A nanobody against a Bacillaceae STAS domain

The starting design is a 117-residue nanobody that lays its CDR3 across helices of a STAS domain-containing protein from Bacillaceae, with CDR2 against an adjoining loop. Structures and effects on binding all come from computation rather than experiment.

Target: MAQFQTDNKHKAFIITLGGFAATEKASTFVDDLKKEVSKINVKNYSLIVDSSDLRTFKPEILPVLEKSYALYMSLGFKKILMITPKRVTPRLQLKRIAKKVNFTGEFINSLQAGLELSR

Starting nanobody: DVQLVESGGGVVQPGGSLRLSCVASGYSVSDYLTGWYRQAPGKEREKVAHISINGRKYYADSAKGRFTISRDESKNTVYLQMNSLRPEDTAAYYCRAFDIDDFAFYWGQGTLVTVSS

A model of the two together, with the target as the first chain:
């Protein structure tokens, strides 16, 4: 579902989210993320979350989104950058919940923009 | 079980200072995202500051330059030093932790801060 990449040239750690936000197991995602993040010194890296292909969240999954924002803020990356969903409804859902939880990341429009901001 | 207990609230005049403490039990404060939140009567709860597990700090605009979040691992405590207090800082202040492994939030019960002449 989620894919992880490290771009050492730009000092960016990239999470690519699948099209459906209703993944069954947050624990698998967290375990995989912790494993990949342990390979870098996060203080020197930006986190880029590519949510461009996300589809509409079911209401019962929205608490998972709130906790996902807390997870991103927990790790202590230099910068957190969210690539906005292409689809209108999930884009509005992401931004509404980000405001609700005082998410400290910045919304951006493309991976290239995120790589430029991560230098 | 994770528990967070806030203390250090009280009544202070404008321009004064207070130091809030959030003592954690059940887990180490270095394993959590810990934040301070406040809620004035009739208003929504808002984030004031947080400290990430690796020590990186965030401050809301209303807190920058006046408040400092810090952590003492030997006392398992997160602090909020509040300087240059204003009447609009009057609120109940809450500590919150996010546990990555539990994928869950934990709240303290709050400590009251009143800034008035």
């Amino acid at each position: 579902m989620a894919q992880f990449q490290t771009d050492n040239k730009h000092k960016a750690f990239i999470i690519t989210l699948g099209g459906f936000a209703a993944t069954e197991k947050a624990s698998t995602f967290v375990d995989d993320l912790k494993k990949e993040v342990s390979k870098i010194n996060v203080k020197n890296y930006s986190l880029i979350v590519d949510s461009s292909d996300l589809r509409t969240f079911k209401p019962e999954i929205l608490p998972v989104l709130e906790k996902s924002y807390a997870l991103y803020m927990s790790l202590g990356f230099k910068k957190i950058l969210m690539i906005t969903p292409k689809r209108v409804t999930p884009r509005l859902q992401l931004k509404r919940i980000a405001k609700k939880v005082n998410f400290t990341g910045e919304f951006i429009n493309s991976l290239q923009a995120g790589l430029e901001l991560s230098r | 079980d994770v528990q967070l207990v806030e203390s250090g609230g009280g009544v202070v005049q404008p321009g004064g200072s207070l130091r809030l403490s959030c003592v954690a039990s059940g887990y180490s404060v270095s394993d959590y995202l810990t934040g301070w939140y406040r809620q004035a009567p009739g208003k929504e709860r808002e984030k004031v500051a947080h400290i990430s597990i690796n020590g990186r700090k965030y401050y809301a605009d209303s807190a920058k330059g006046r408040f400092t979040i810090s952590r003492d691992e030997s006392k398992n405590t997160v602090y909020l030093q509040m300087n240059s207090l204003r009447p609009e800082d009057t609120a109940a202040y809450y500590c919150r932790a996010f546990d990555i492994d539990d994928f869950a939030f934990y709240w303290g019960q709050g400590t009251l801060v009143t800034v008035s002449s």

Numbering is sequential along each chain rather than by an antibody scheme. In CDR3, F98, I100, F103 and F105 pack on the target's helical face around K67, A70 and L71, and D101 forms a salt bridge with target K34. CDR1's L33 rests on target M73 and S74, while CDR2's N54 and R56 hydrogen-bond to the backbone around target G76. Each step changes the reference, the best design so far, and changes always name binder residues.

Step 1 makes R56I, and predicted engagement of the target wanes. In CDR2, arginine donates hydrogen bonds to the backbone of target K43, G76 and F77. Isoleucine cannot, and only grazes target K78. Nearby bonds from binder S52 and I53 also vanish, and new ones elsewhere apparently do not compensate.

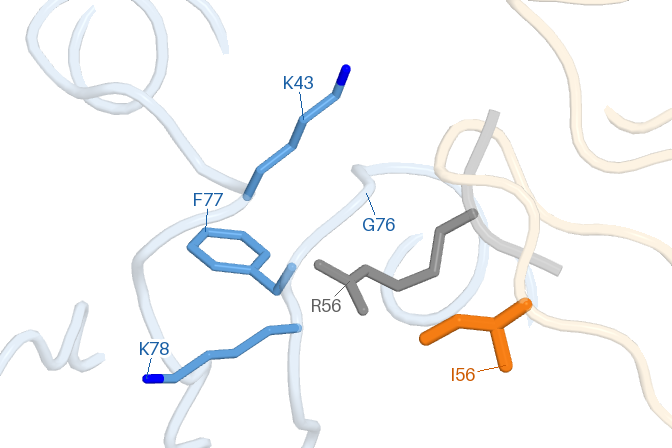
R56I near target K43, G76, F77 and K78, with the old side chain gray, the new one orange and target residues blue. The close-ups each come from a single predicted structure, whose polar contacts are dashed; the text follows the consensus of the predictions, so the two can differ.

Step 2 makes L33K, and this binder is predicted to engage far less tightly than the reference. No reliable pose emerges. Leucine covers target M73 and S74, where a lysine would probably bury an unpaired charge.

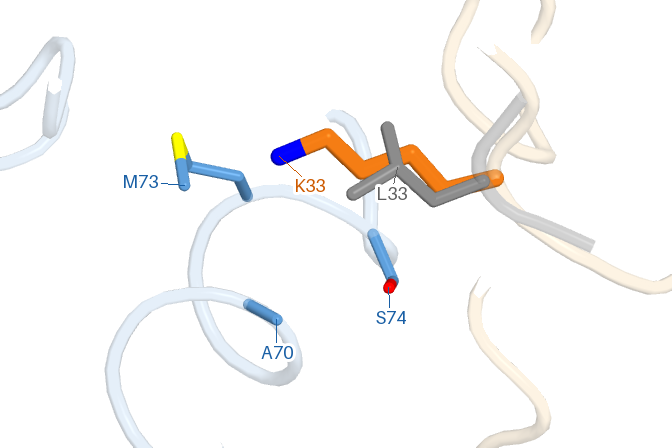
L33K overlaid on the reference pose, by target A70, M73 and S74.

Step 3 combines N54S and I100M, and modelled binding deteriorates sharply, leaving the pose uncertain. Asparagine bonds to the backbone of target L75 and G76, which serine may be too short to reach, while I100 packs on target L71 and S74. This step alone cannot separate the changes.

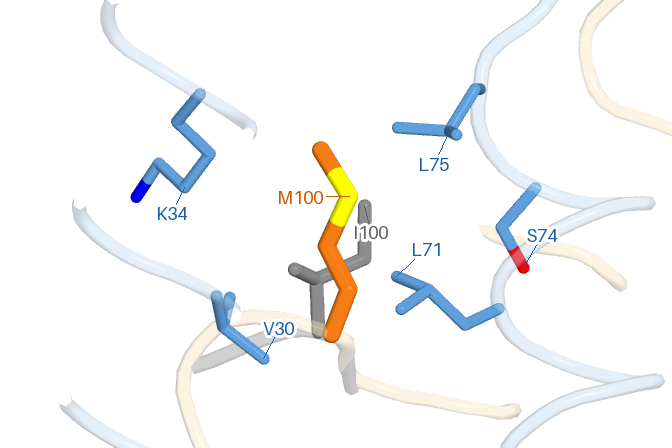
I100M among target V30, K34, L71, S74 and L75.

Step 4 pairs I53H with R56Y in CDR2, and computed engagement falls steeply, without a dependable pose. I53 makes a backbone hydrogen bond with target S74, and R56 holds the following loop. Two rings may fit poorly here, and tyrosine cannot reproduce arginine's spread of donors.

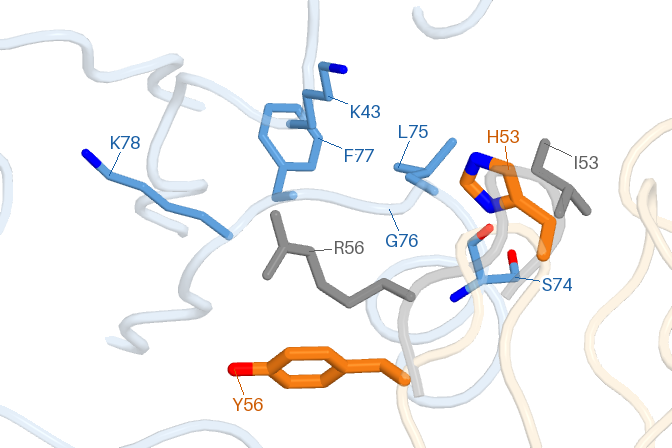
R56Y and I53H near target K43, S74, G76 and F77.

Step 5 makes I100E, and the variant is expected to engage much less tightly than the reference. It finds no convincing placement. Isoleucine lies against target L71, a nonpolar surface that likely offers a carboxylate little in exchange for its lost water.

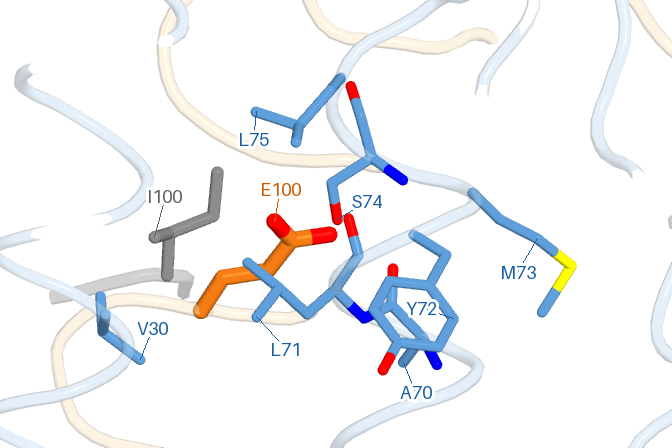
I100E overlaid on the reference pose, by target L71, S74 and L75.

Step 6 brings together N54S, F98L, D101E and F105L, and predicted binding deteriorates greatly, with no trustworthy pose. The changes shorten a loop-binding side chain, remove rings from target K67 and A70, and lengthen the acid paired with target K34. Any of these could contribute.

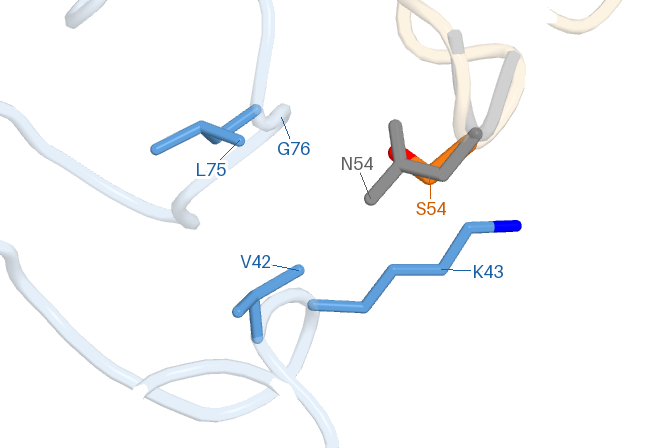
N54S overlaid on the reference pose, by target K43, L75 and G76.

Step 7 makes N54Y, Y58M, F103I and F105Y, and modelled engagement wanes markedly. Y54 packs on target V42 and L75 but loses asparagine's hydrogen bonds, while M58 still touches target T104. Of the target residues under F103 (A26, V30, V64, K67, S68 and L71), isoleucine keeps only V30 and K67, and Y105 retains only A70. The cost is plausibly shared between the loop and the helices.

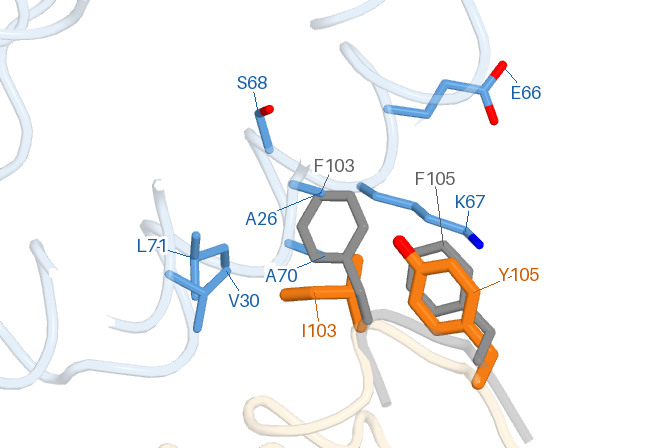
F103I and F105Y near target A26, V30, K67, A70 and L71.

Step 8 makes I100M alone, and this binder is predicted to engage more tightly than the reference. Methionine gives up target S74, keeps L71 and reaches V30, K34 and L75. Its long, flexible side chain seems to fill the nonpolar space between the helices better, which points to N54S as the likely liability in step 3. I100M is carried forward.

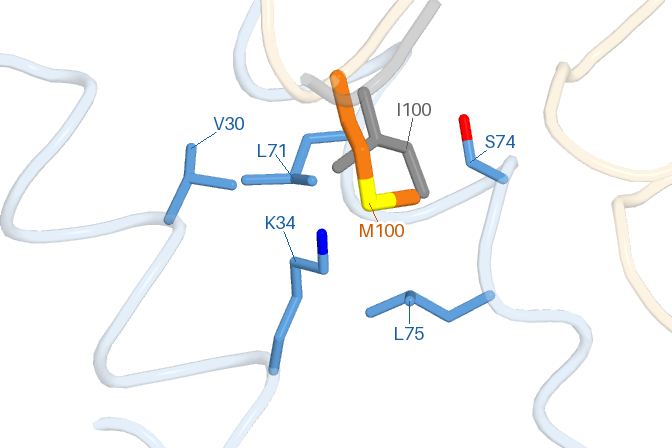
I100M among target V30, K34, L71, S74 and L75.

Step 9 makes F98M, and computed binding deteriorates severely, with no credible pose. The CDR3 phenylalanine spans target K67, A70 and L71. Methionine is also hydrophobic, so the ring's flat, rigid shape probably matters.

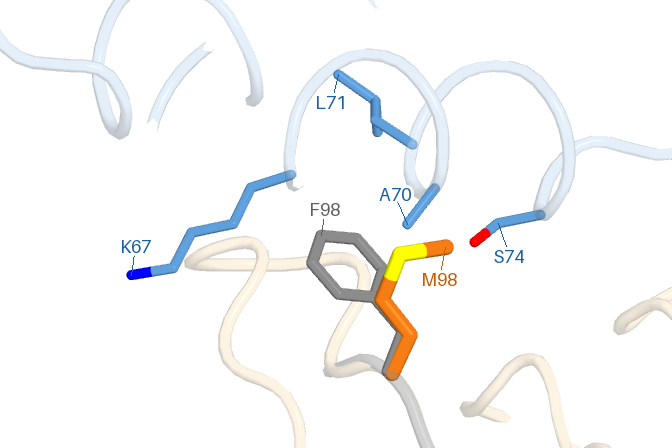
F98M overlaid on the reference pose, by target K67, A70 and L71.

Step 10 combines L33S, F98W, M100F and F103Y, and predicted engagement drops heavily, leaving placement unresolved. Serine removes bulk from target A70, M73 and S74, while the other changes enlarge side chains that meet at target L71. Crowding and lost packing are both possible.

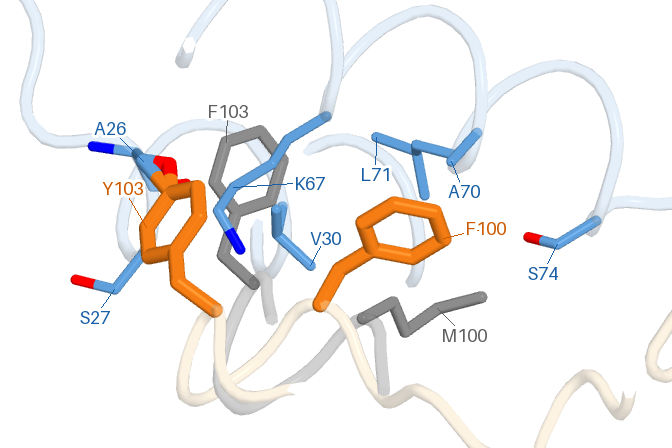
F103Y and M100F near target A26, V30, K67 and L71.

Step 11 makes L33S, N54S, F103Y and F105Y, and the binder is expected to engage far less tightly than the reference. S33 keeps only target S74, and S54 loses the bonds to target L75 and G76. Y103 gains hydrogen bonds to target S68 but leaves V64, while Y105 packs as before. The serines look costliest, though neither is isolated.

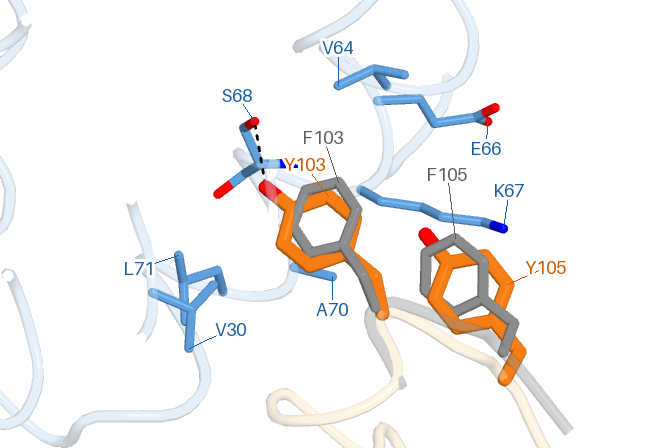
F103Y and F105Y near target V30, V64, K67, S68 and A70.

Step 12 pairs T34I with S52A, and modelled binding improves. CDR1 position 34 has no steady target contact before or after. In CDR2, alanine trades serine's hydrogen bond to the target M73 backbone for light contact with M73, S74 and G76. The contacts do not explain the gain. Both changes enter the reference.

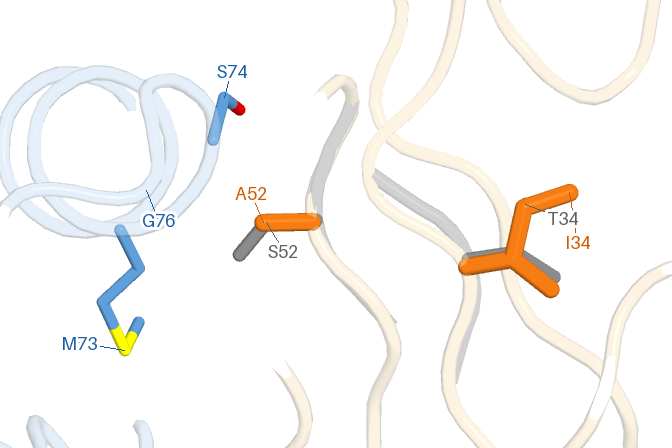
S52A and T34I, with target M73, S74 and G76.

Step 13 makes L33N and H50Y, and computed engagement wanes drastically, with no reliable pose. L33 and CDR2's H50 both pack on target M73. A polar amide and a larger ring may each spoil that fit.

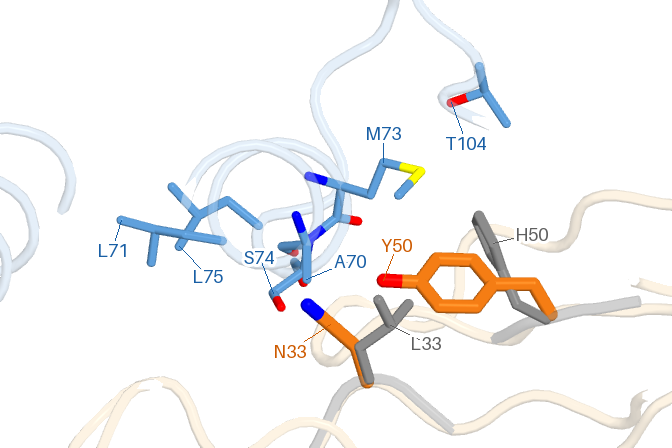
L33N and H50Y overlaid on the reference pose, by target A70, M73 and S74.

Step 14 makes Y32L, D99S, D102L and A104E, and this binder is predicted to engage more tightly than the reference. In CDR3, alanine only brushes target K67, whereas glutamate forms a salt bridge with it. The other changed positions have no steady target contact in either form, but binder Y37 now packs on target N102, and I53 on S74. The bridge is a plausible contributor, though it is not tested alone. All four changes are kept.

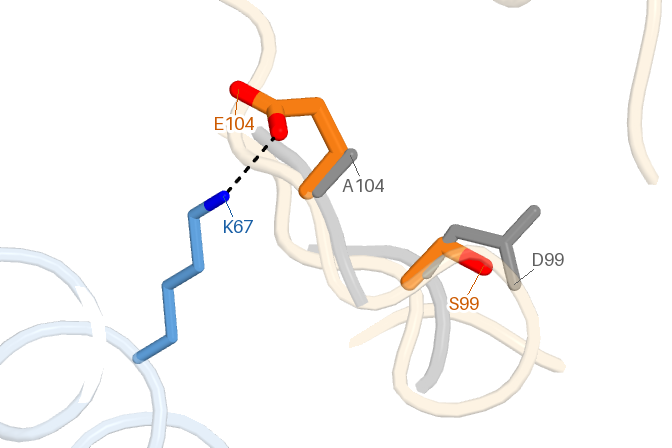
A104E and D99S, with target K67.

Step 15 makes L33V, and modelled binding deteriorates sharply. Valine keeps target S74 but loses A70 and M73, and binder Y37, Y58 and F103 also shed packing contacts. Nonpolar character alone seems insufficient without leucine's reach.

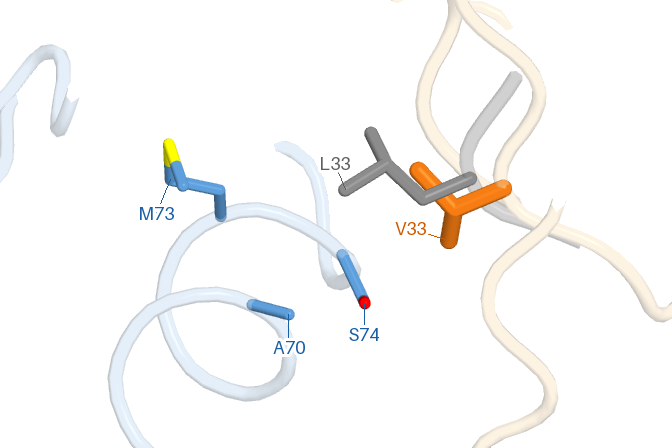
L33V by target A70, M73 and S74.

Step 16 pairs N54T with R56I, and predicted engagement falls steeply. Threonine merely packs on target G76, and isoleucine on K43 and G76. Neither position hydrogen-bonds to the target any longer, which likely loosens CDR2's hold.

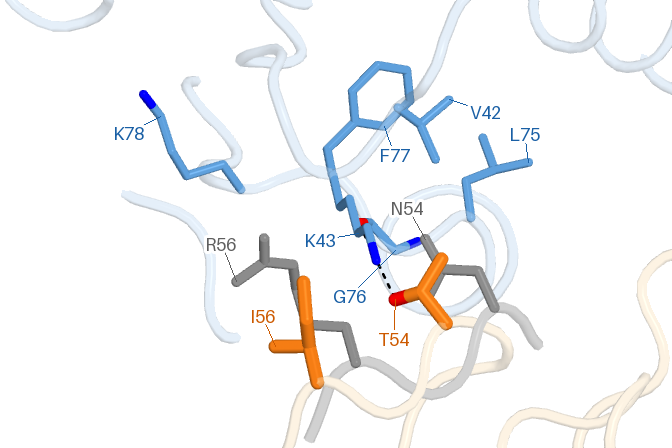
N54T and R56I near target K43, L75, G76 and K78.

Step 17 makes F98P, and the variant is expected to engage much less tightly than the reference, with no dependable pose. Proline removes the aromatic ring from target K67, A70 and L71, and may also distort the base of CDR3.

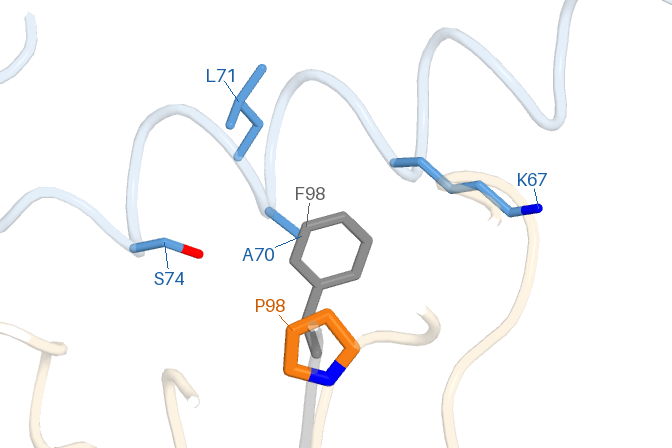
F98P overlaid on the reference pose, by target K67, A70 and L71.

The best design overall comes from step 14 and carries Y32L, T34I, S52A, D99S, I100M, D102L and A104E. Its interface is modelled with confidence, and its predicted binding is far better than the starting design's.

Final nanobody: DVQLVESGGGVVQPGGSLRLSCVASGYSVSDLLIGWYRQAPGKEREKVAHIAINGRKYYADSAKGRFTISRDESKNTVYLQMNSLRPEDTAAYYCRAFSMDLFEFYWGQGTLVTVSS

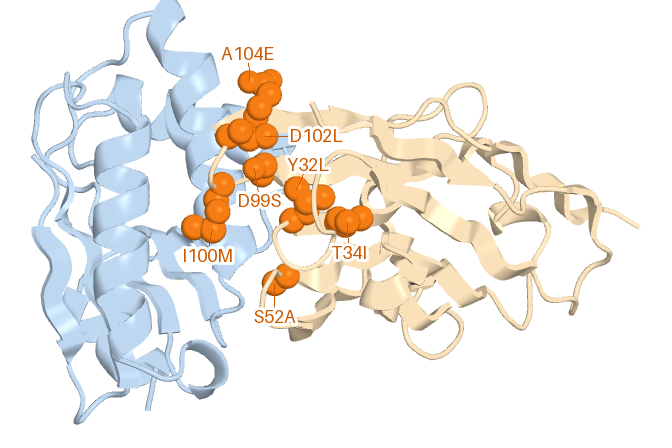
The final complex, with the target pale blue, the binder pale orange and side chains that differ from the start as orange spheres.

Against this target, the predictions favor well-fitted nonpolar side chains on the helices: leucine at binder position 33 over target A70, M73 and S74, phenylalanine at 98 over K67, A70 and L71, and methionine at 100 reaching V30 and L75. Binder F103 and F105 extend that surface, though they are only ever changed alongside other positions. At the target loop around G76, the predictions favor side chains that donate hydrogen bonds to the backbone, namely binder N54 and R56. The best design also pairs binder D101 and E104 with target K34 and K67, although neither acid is assessed alone. The predictions argue against shortening or charging position 33, replacing the phenylalanine at 98, placing an acid at 100, and giving up CDR2's hydrogen bonds to the loop for packing alone.